Student: A methionine on a helix of Cas1, the CRISPR-associated endonuclease, stands out in the site this antibody Fv covers. Here are the sequences.

Target: MQLIDPKKFGLSSRTIIGKLSQNHFVIIKDRKSRIIMKDGNQILEQINLLHDNKQNIVISLATNAPVCSKATAFLMERGIDILSLEKH

Starting Fv: VH: EVQLVQSGAEVKKPGESLKISCKGSGYTFTNSLVGWVRQMPGKGLEWMGVIIPATSKTRYSPSFQGQVTISADKSISTAYLQWSSLKASDTAMYYCARPSPQLLKLKLSPGDEVWGKGTTVTVSS VL: QSVLTQPPSASGTPGQRVTISCSGSSSNIGGRFVYWYQQLPGTAPKLFIYRDNERPSGVPDRFSGSKSGTSASLAISGLRSEDEADYYCAASKSLFTPKVFGTGTKVTVL

Co-folded model of the target and the binder:
């Protein structure tokens, strides 16, 4: 997985973006704390900024954190799939 | 074993209502989605729509928006496809499906995307 | 009415390689995941390829998928009589967005 410079897409330098294939990108959340609705809203905003700067791509959330059911449904309803980061 | 069990064949007349069912078992019903696919006799597959049972949110193909209702009762792990007034052109096989989970590095197995066996609906005068 | 175009039929003799194209009318392929389904007569479709080129375990490695630009392809190498079926491509961005099926290809083994 190739890491991408977030600033090229108008995203803060703290945002971690991976490229899985020519047309498949992920916002990476590598952490132990649960993803809650506040995080879901932030992730959606980051995805919208990435789409504003690059078209004809699929953007998903990739995370090893637990995702609360409300945040899961919120992201799925907006067409954002949640991928599990593989652990060692 | 993950299964989707669909209701039995239906023979109806134009103008009648119908509600067919798709019961999920062997998995947590509210952790996934249920899609519906039509196949008219001798024709190809047509995606109709999908539901998130946890929230009852739906998405329809433009061809089916306003023509059918997709719903779910999560207390009995069941999704539904419903017509208020059937037409002869609704004669078809109807499949429900649970899409495969998306895991970054896990290879899917044959049973990760599950399809029901289908419900035959015949509408004739 | 979005649809993916496939040839209506394809044929080969046992052992041959058969390819099936899948093309969109616009950007239906380039920004979406491509799936391939096998449908044997009288049965529900079965997933053979997901995420453009991945096979579920248990699907023989003689089935392969590829995607380039606005088209996708399914290849069947070492064609066998049990491969005689209808094959459908499909494309979608995510699980909760519209999926588009191709028109279908009947594969005949001569």

What surrounds that methionine?

Tutor: M76 shares its helix with S69, T72, A73 and E77. A loop carrying G79 and D81 then leads into the strand I82 to S84. H: and L: mark the antibody's heavy and light chains, each numbered sequentially, and target residues have no prefix. Structures and outcomes alike are computed, with a prediction rather than an experiment deciding each verdict.

Student: What does L:F33Y do in CDR-L1?

Tutor: It is predicted to be damaging. The phenylalanine rests against H24 and V58, whereas the mutant has no reliable pose. The added hydroxyl may fit poorly there.

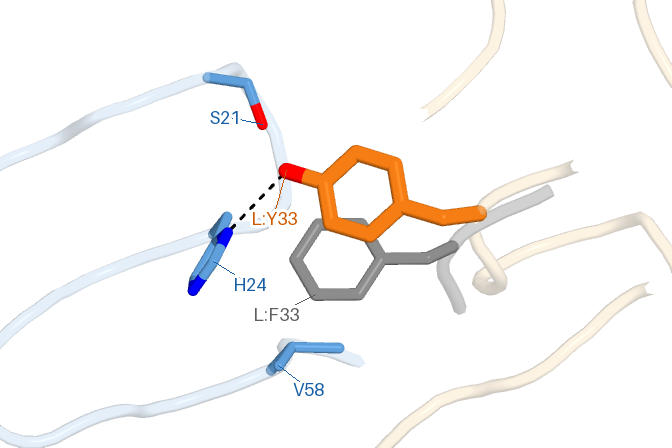
L:F33Y near S21, H24 and V58, with the old side chain gray, the new one orange and target residues blue. The close-ups each come from a single predicted structure, whose polar contacts are dashed; only those that persist from model to model count as bonds in the text.

Student: And H:L103R in CDR-H3 with L:S94T in CDR-L3?

Tutor: Computed binding goes down sharply. H:L103 only grazes S84, while L:S94 sits against G79 and hydrogen-bonds to its backbone. The mutant cannot be placed confidently, and either the new charge or the added branch could be responsible.

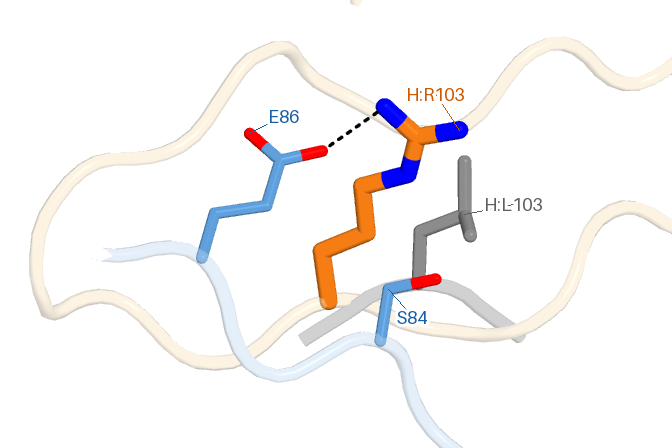
H:L103R beside S84 and E86.

Student: How does H:A54F fare in CDR-H2?

Tutor: It is predicted to boost binding and becomes the best design so far. Alanine makes no consistent contact, but the ring reaches S69 and K70, probably covering helix surface that a methyl group leaves open.

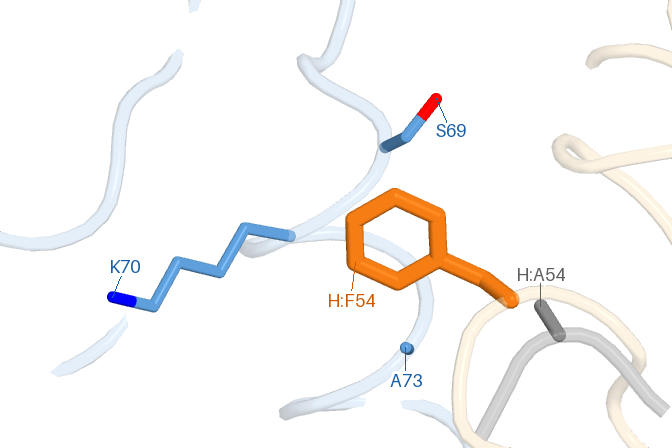
H:A54F with S69, K70 and A73.

Student: What about H:L104S and H:K105H in CDR-H3, plus L:F96H in CDR-L3?

Tutor: That mutant ranks far lower and has no dependable pose. H:L104 lies along D81, I82 and L83, making backbone-to-backbone hydrogen bonds with I82 and S84. L:F96 covers M76 and E77, and H:K105 merely brushes the target. Two hydrophobic contacts turn polar at once, a plausible cause.

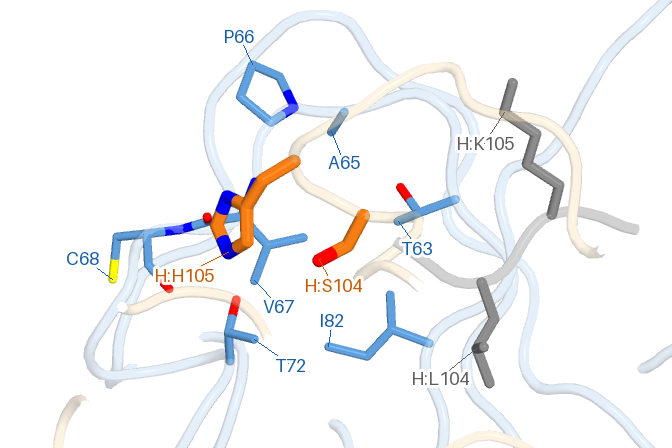
H:L104S and H:K105H laid onto the earlier pose, near P66, V67, T72 and I82.

Student: Suppose we combine H:F54L and H:L103V?

Tutor: The calculation disfavors the pair. Leucine keeps S69 but loses K70, and valine gives up the contact H:L103 now has with I82. H:Q102 gains L83, but H:L104 loses D81 and its bond to S84. Both smaller side chains seem to lack reach.

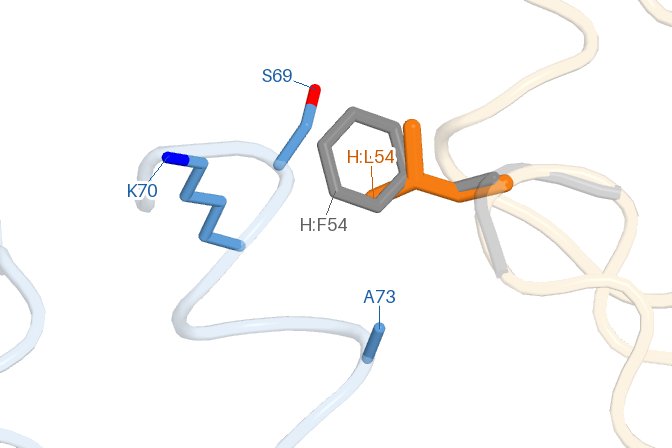
H:F54L with S69, K70 and A73.

Student: What happens with H:R59L in CDR-H2, H:L104Y and L:F96W?

Tutor: They are predicted to diminish binding greatly, with no trustworthy pose. Leucine cannot replace the hydrogen bond from H:R59 to the E77 backbone, and the larger aromatics may crowd the strand and helix. Their effects cannot be separated.

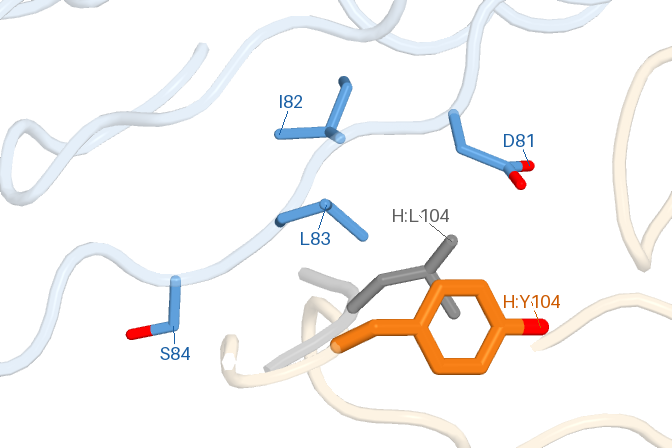
H:L104Y beside D81, I82, L83 and S84.

Student: And H:L104K alone?

Tutor: It ranks lower. Lysine only skims S84 and E86, losing leucine's packing and both backbone bonds, although H:F54 picks up A73. Leucine's fit probably holds the main chain in position to pair with the strand.

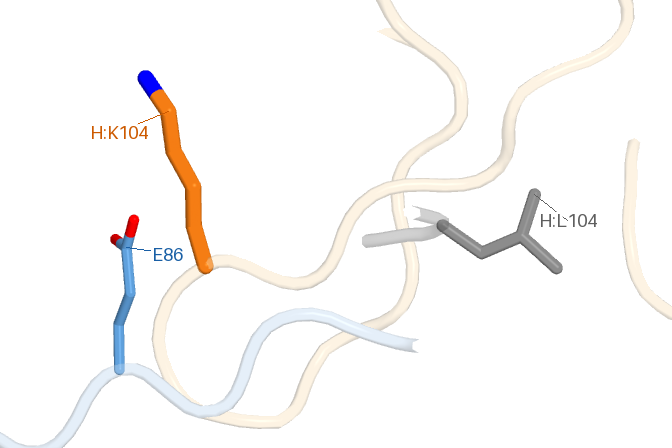
H:L104K near E86, with the old binder laid onto the new pose.

Student: How about H:F54R with L:L95Y in CDR-L3?

Tutor: Computed binding goes down. Tyrosine preserves both the packing and the backbone hydrogen bond to D81. Arginine keeps S69 but loses K70, as leucine did, which suggests the ring covers that patch better, though neither substitution is isolated.

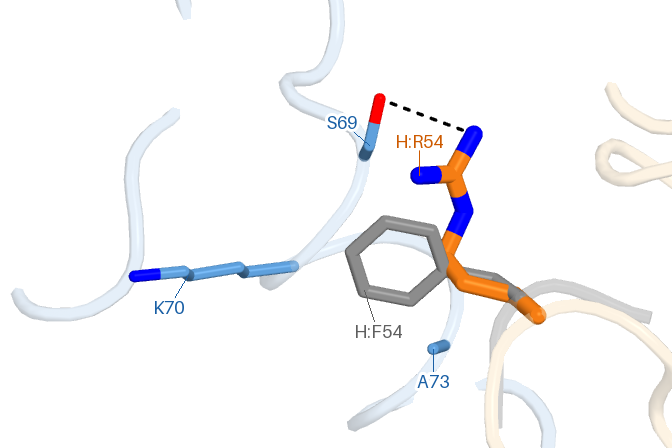
H:F54R with S69, K70 and A73.

Student: What does L:F96K do?

Tutor: It is predicted to be severely damaging. The ring on M76 and E77 is gone, and no confident pose emerges. Lysine might seem a partner for E77, but nonpolar coverage apparently matters more.

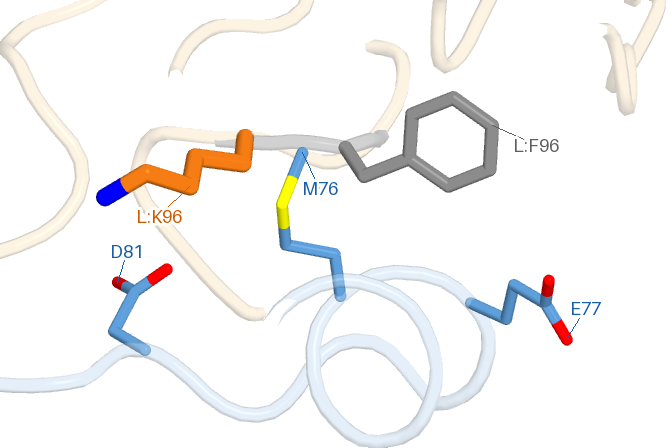
L:F96K near M76, E77 and D81.

Student: What of L:G30E and L:R32A in CDR-L1?

Tutor: The calculation favors them, making this the best design so far. Neither original residue has a stable contact. Now L:E30 lightly touches N23 and N56, and the L:A32 backbone hydrogen-bonds to N23. The loop may settle closer, though either substitution could drive that.

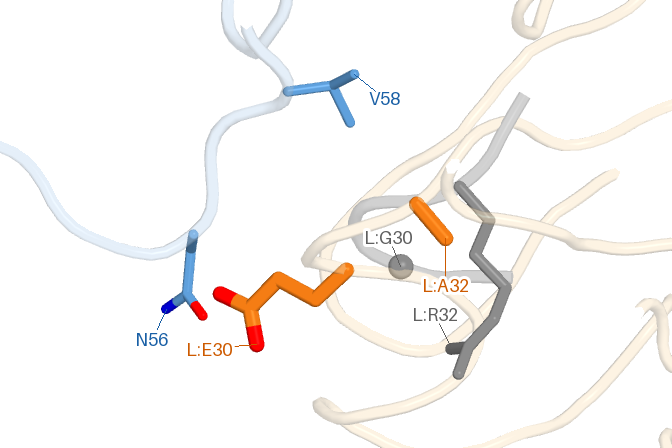
L:R32A and L:G30E near N56 and V58.

Student: And H:F54L, H:L104F and L:L95D together?

Tutor: They rank much lower. H:L54 again misses K70. H:F104 keeps a backbone bond to S84 but loses I82 and L83, and H:L108 replaces H:L106 against L83. L:D95 retains its backbone bond yet puts a negative charge beside D81, so repulsion probably adds to the lost packing.

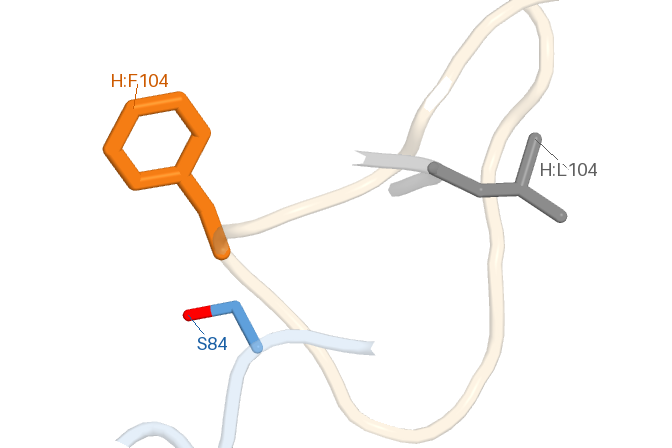
H:L104F beside S84, with the old binder laid onto the new pose.

Student: What if CDR-L3 takes L:S94V, L:L95R and L:F96M?

Tutor: Computed binding drops steeply. The original trio spans G79, D81, M76 and E77, while the mutant's placement is uncertain. Offering D81 an arginine does not rescue the combination.

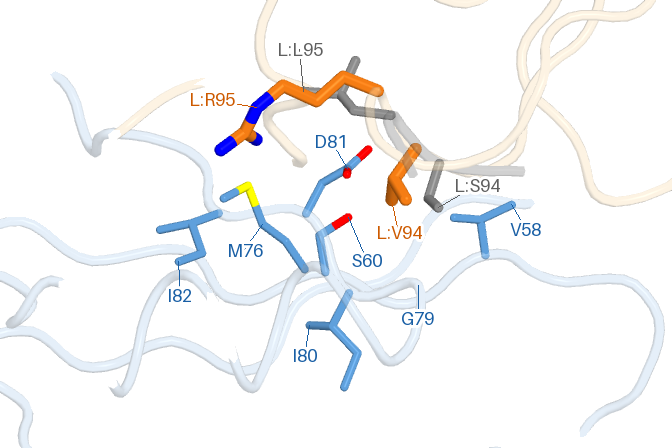
L:L95R and L:S94V laid onto the earlier pose, near V58, M76, G79 and D81.

Student: And just L:S94G?

Tutor: It is strongly disfavored by the calculation. Serine's contact with G79 gives way to a faint touch on D81, although L:E30 gains a backbone bond to N23. The contacts hardly explain so large a loss; glycine may also loosen the loop.

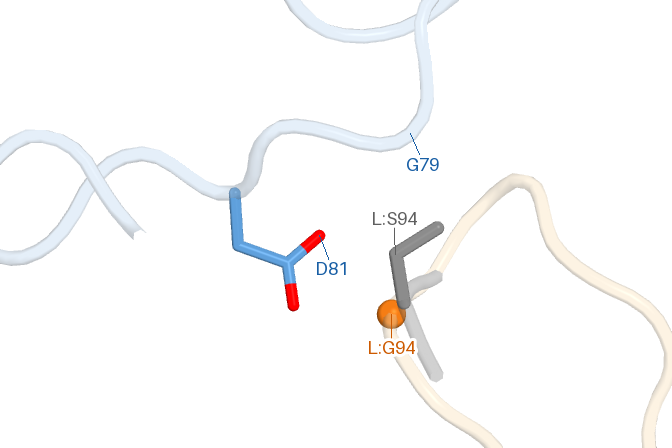
L:S94G with G79 and D81.

Student: How do H:N31K in CDR-H1, H:I52M in CDR-H2 and L:K93S in CDR-L3 turn out?

Tutor: Together they are predicted to be advantageous, and this becomes the best design so far. Position H:52 moves from M76 and E77 to A73, and L:S93 touches the target only lightly, as lysine did. L:L95 gains M76, while L:E30 packs against N56 and bonds to N23 through its backbone. However, the hydrogen bonds from H:N31 to S69 and H:T55 to E77 vanish, as does the H:F54 contact with K70. The light chain's gains may outweigh those losses, but no single substitution earns the credit.

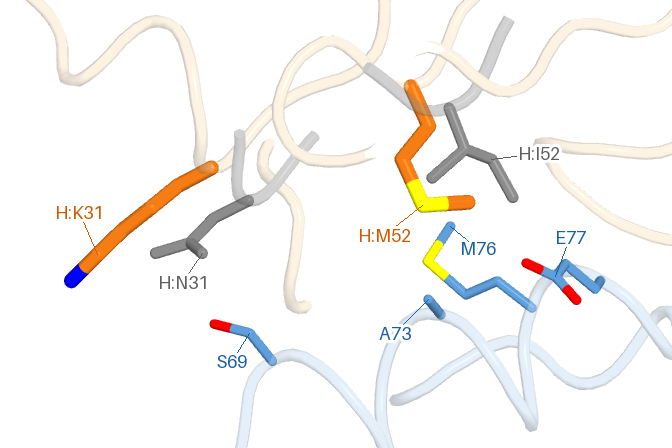
H:I52M and H:N31K with S69, A73, M76 and E77.

Student: What about H:K57P in CDR-H2 with H:L104F?

Tutor: The pair is predicted to diminish binding. Proline still touches E77 but cannot form lysine's salt bridge. H:F104 lies against T72 instead of the strand, giving up both backbone bonds. Either loss could matter.

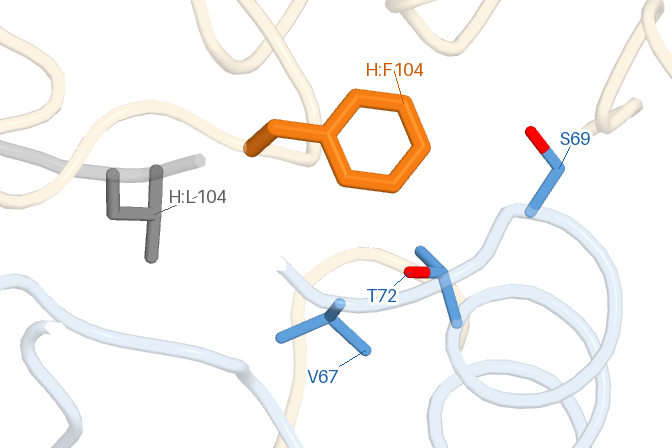
H:L104F near V67, S69 and T72, with the old binder laid onto the new pose.

Student: And L:F96Q?

Tutor: It ranks far lower. Glutamine keeps M76 but loses E77, and L:L95 comes off M76. The heavy chain regains contacts with E77 and K70, which do not compensate. As with lysine, a flexible polar side chain seems a poor replacement for the ring.

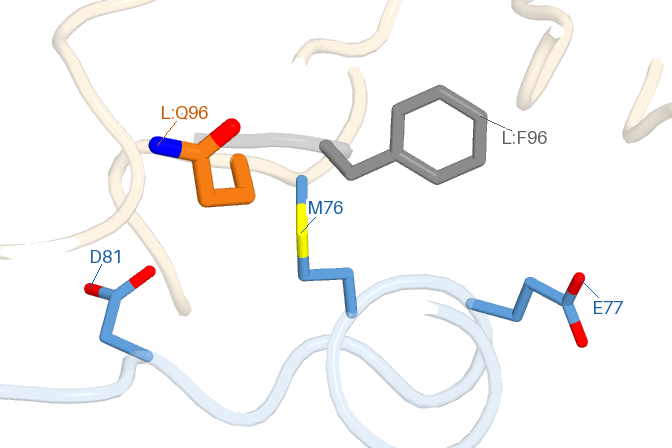
L:F96Q near M76, E77 and D81.

Student: What does H:Q102Y in CDR-H3 do alongside L:L95Y?

Tutor: The pair is predicted to be tolerated, ranking about level, and is not carried forward. H:Y102 packs against T72 and M76, where glutamine only grazed T72. L:Y95 keeps the backbone bond to D81 but loses packing on M76 and D81. Gain and loss may cancel.

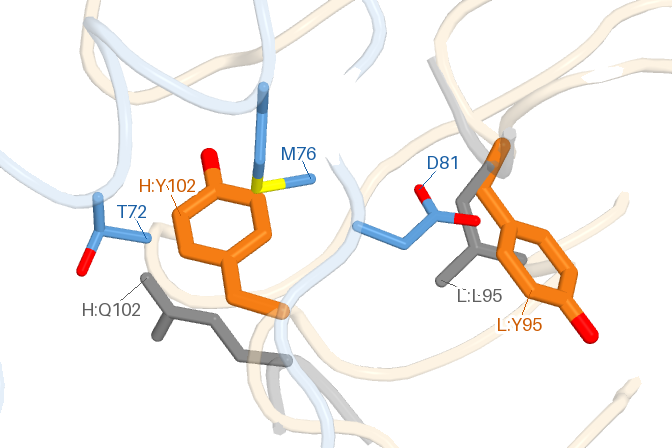
L:L95Y and H:Q102Y with T72, M76 and D81.

Student: Which design is best overall?

Tutor: The one carrying H:N31K, H:I52M, H:A54F, L:G30E, L:R32A and L:K93S. It ranks far higher than the start, and its predicted interface is confident.

Final Fv: VH: EVQLVQSGAEVKKPGESLKISCKGSGYTFTKSLVGWVRQMPGKGLEWMGVIMPFTSKTRYSPSFQGQVTISADKSISTAYLQWSSLKASDTAMYYCARPSPQLLKLKLSPGDEVWGKGTTVTVSS VL: QSVLTQPPSASGTPGQRVTISCSGSSSNIEGAFVYWYQQLPGTAPKLFIYRDNERPSGVPDRFSGSKSGTSASLAISGLRSEDEADYYCAASSSLFTPKVFGTGTKVTVL

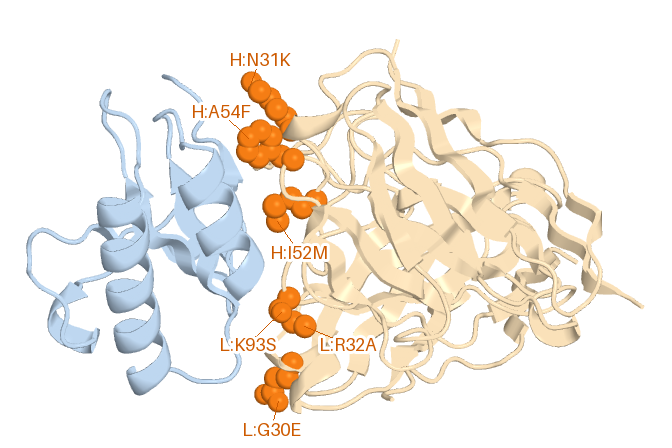
The final complex, with the target pale blue, the binder pale orange and side chains that differ from the start as orange spheres.

Student: So what does this target want from a binder?

Tutor: The predictions favor hydrophobic cover over M76, supplied by H:L33, L:L95 and especially phenylalanine at L:96. Neighboring E77 takes a salt bridge from H:K57 and a hydrogen bond to its backbone from H:R59, while the helix near S69 suits a ring at H:54.

Along the strand, they favor leucine at H:104, with its backbone paired to I82 and S84 and with H:L103 and H:L106 packing alongside. They also favor serine at L:94 against G79, phenylalanine at L:33 against H24 and V58, and the L:E30 and L:A32 pair reaching N23.

The substitutions to avoid, by these calculations, are lysine or glutamine at L:96, lysine at H:104, glycine at L:94 and tyrosine at L:33. Aromatics at H:104 and an acid beside D81 also look unfavorable, though that evidence comes only from combined substitutions.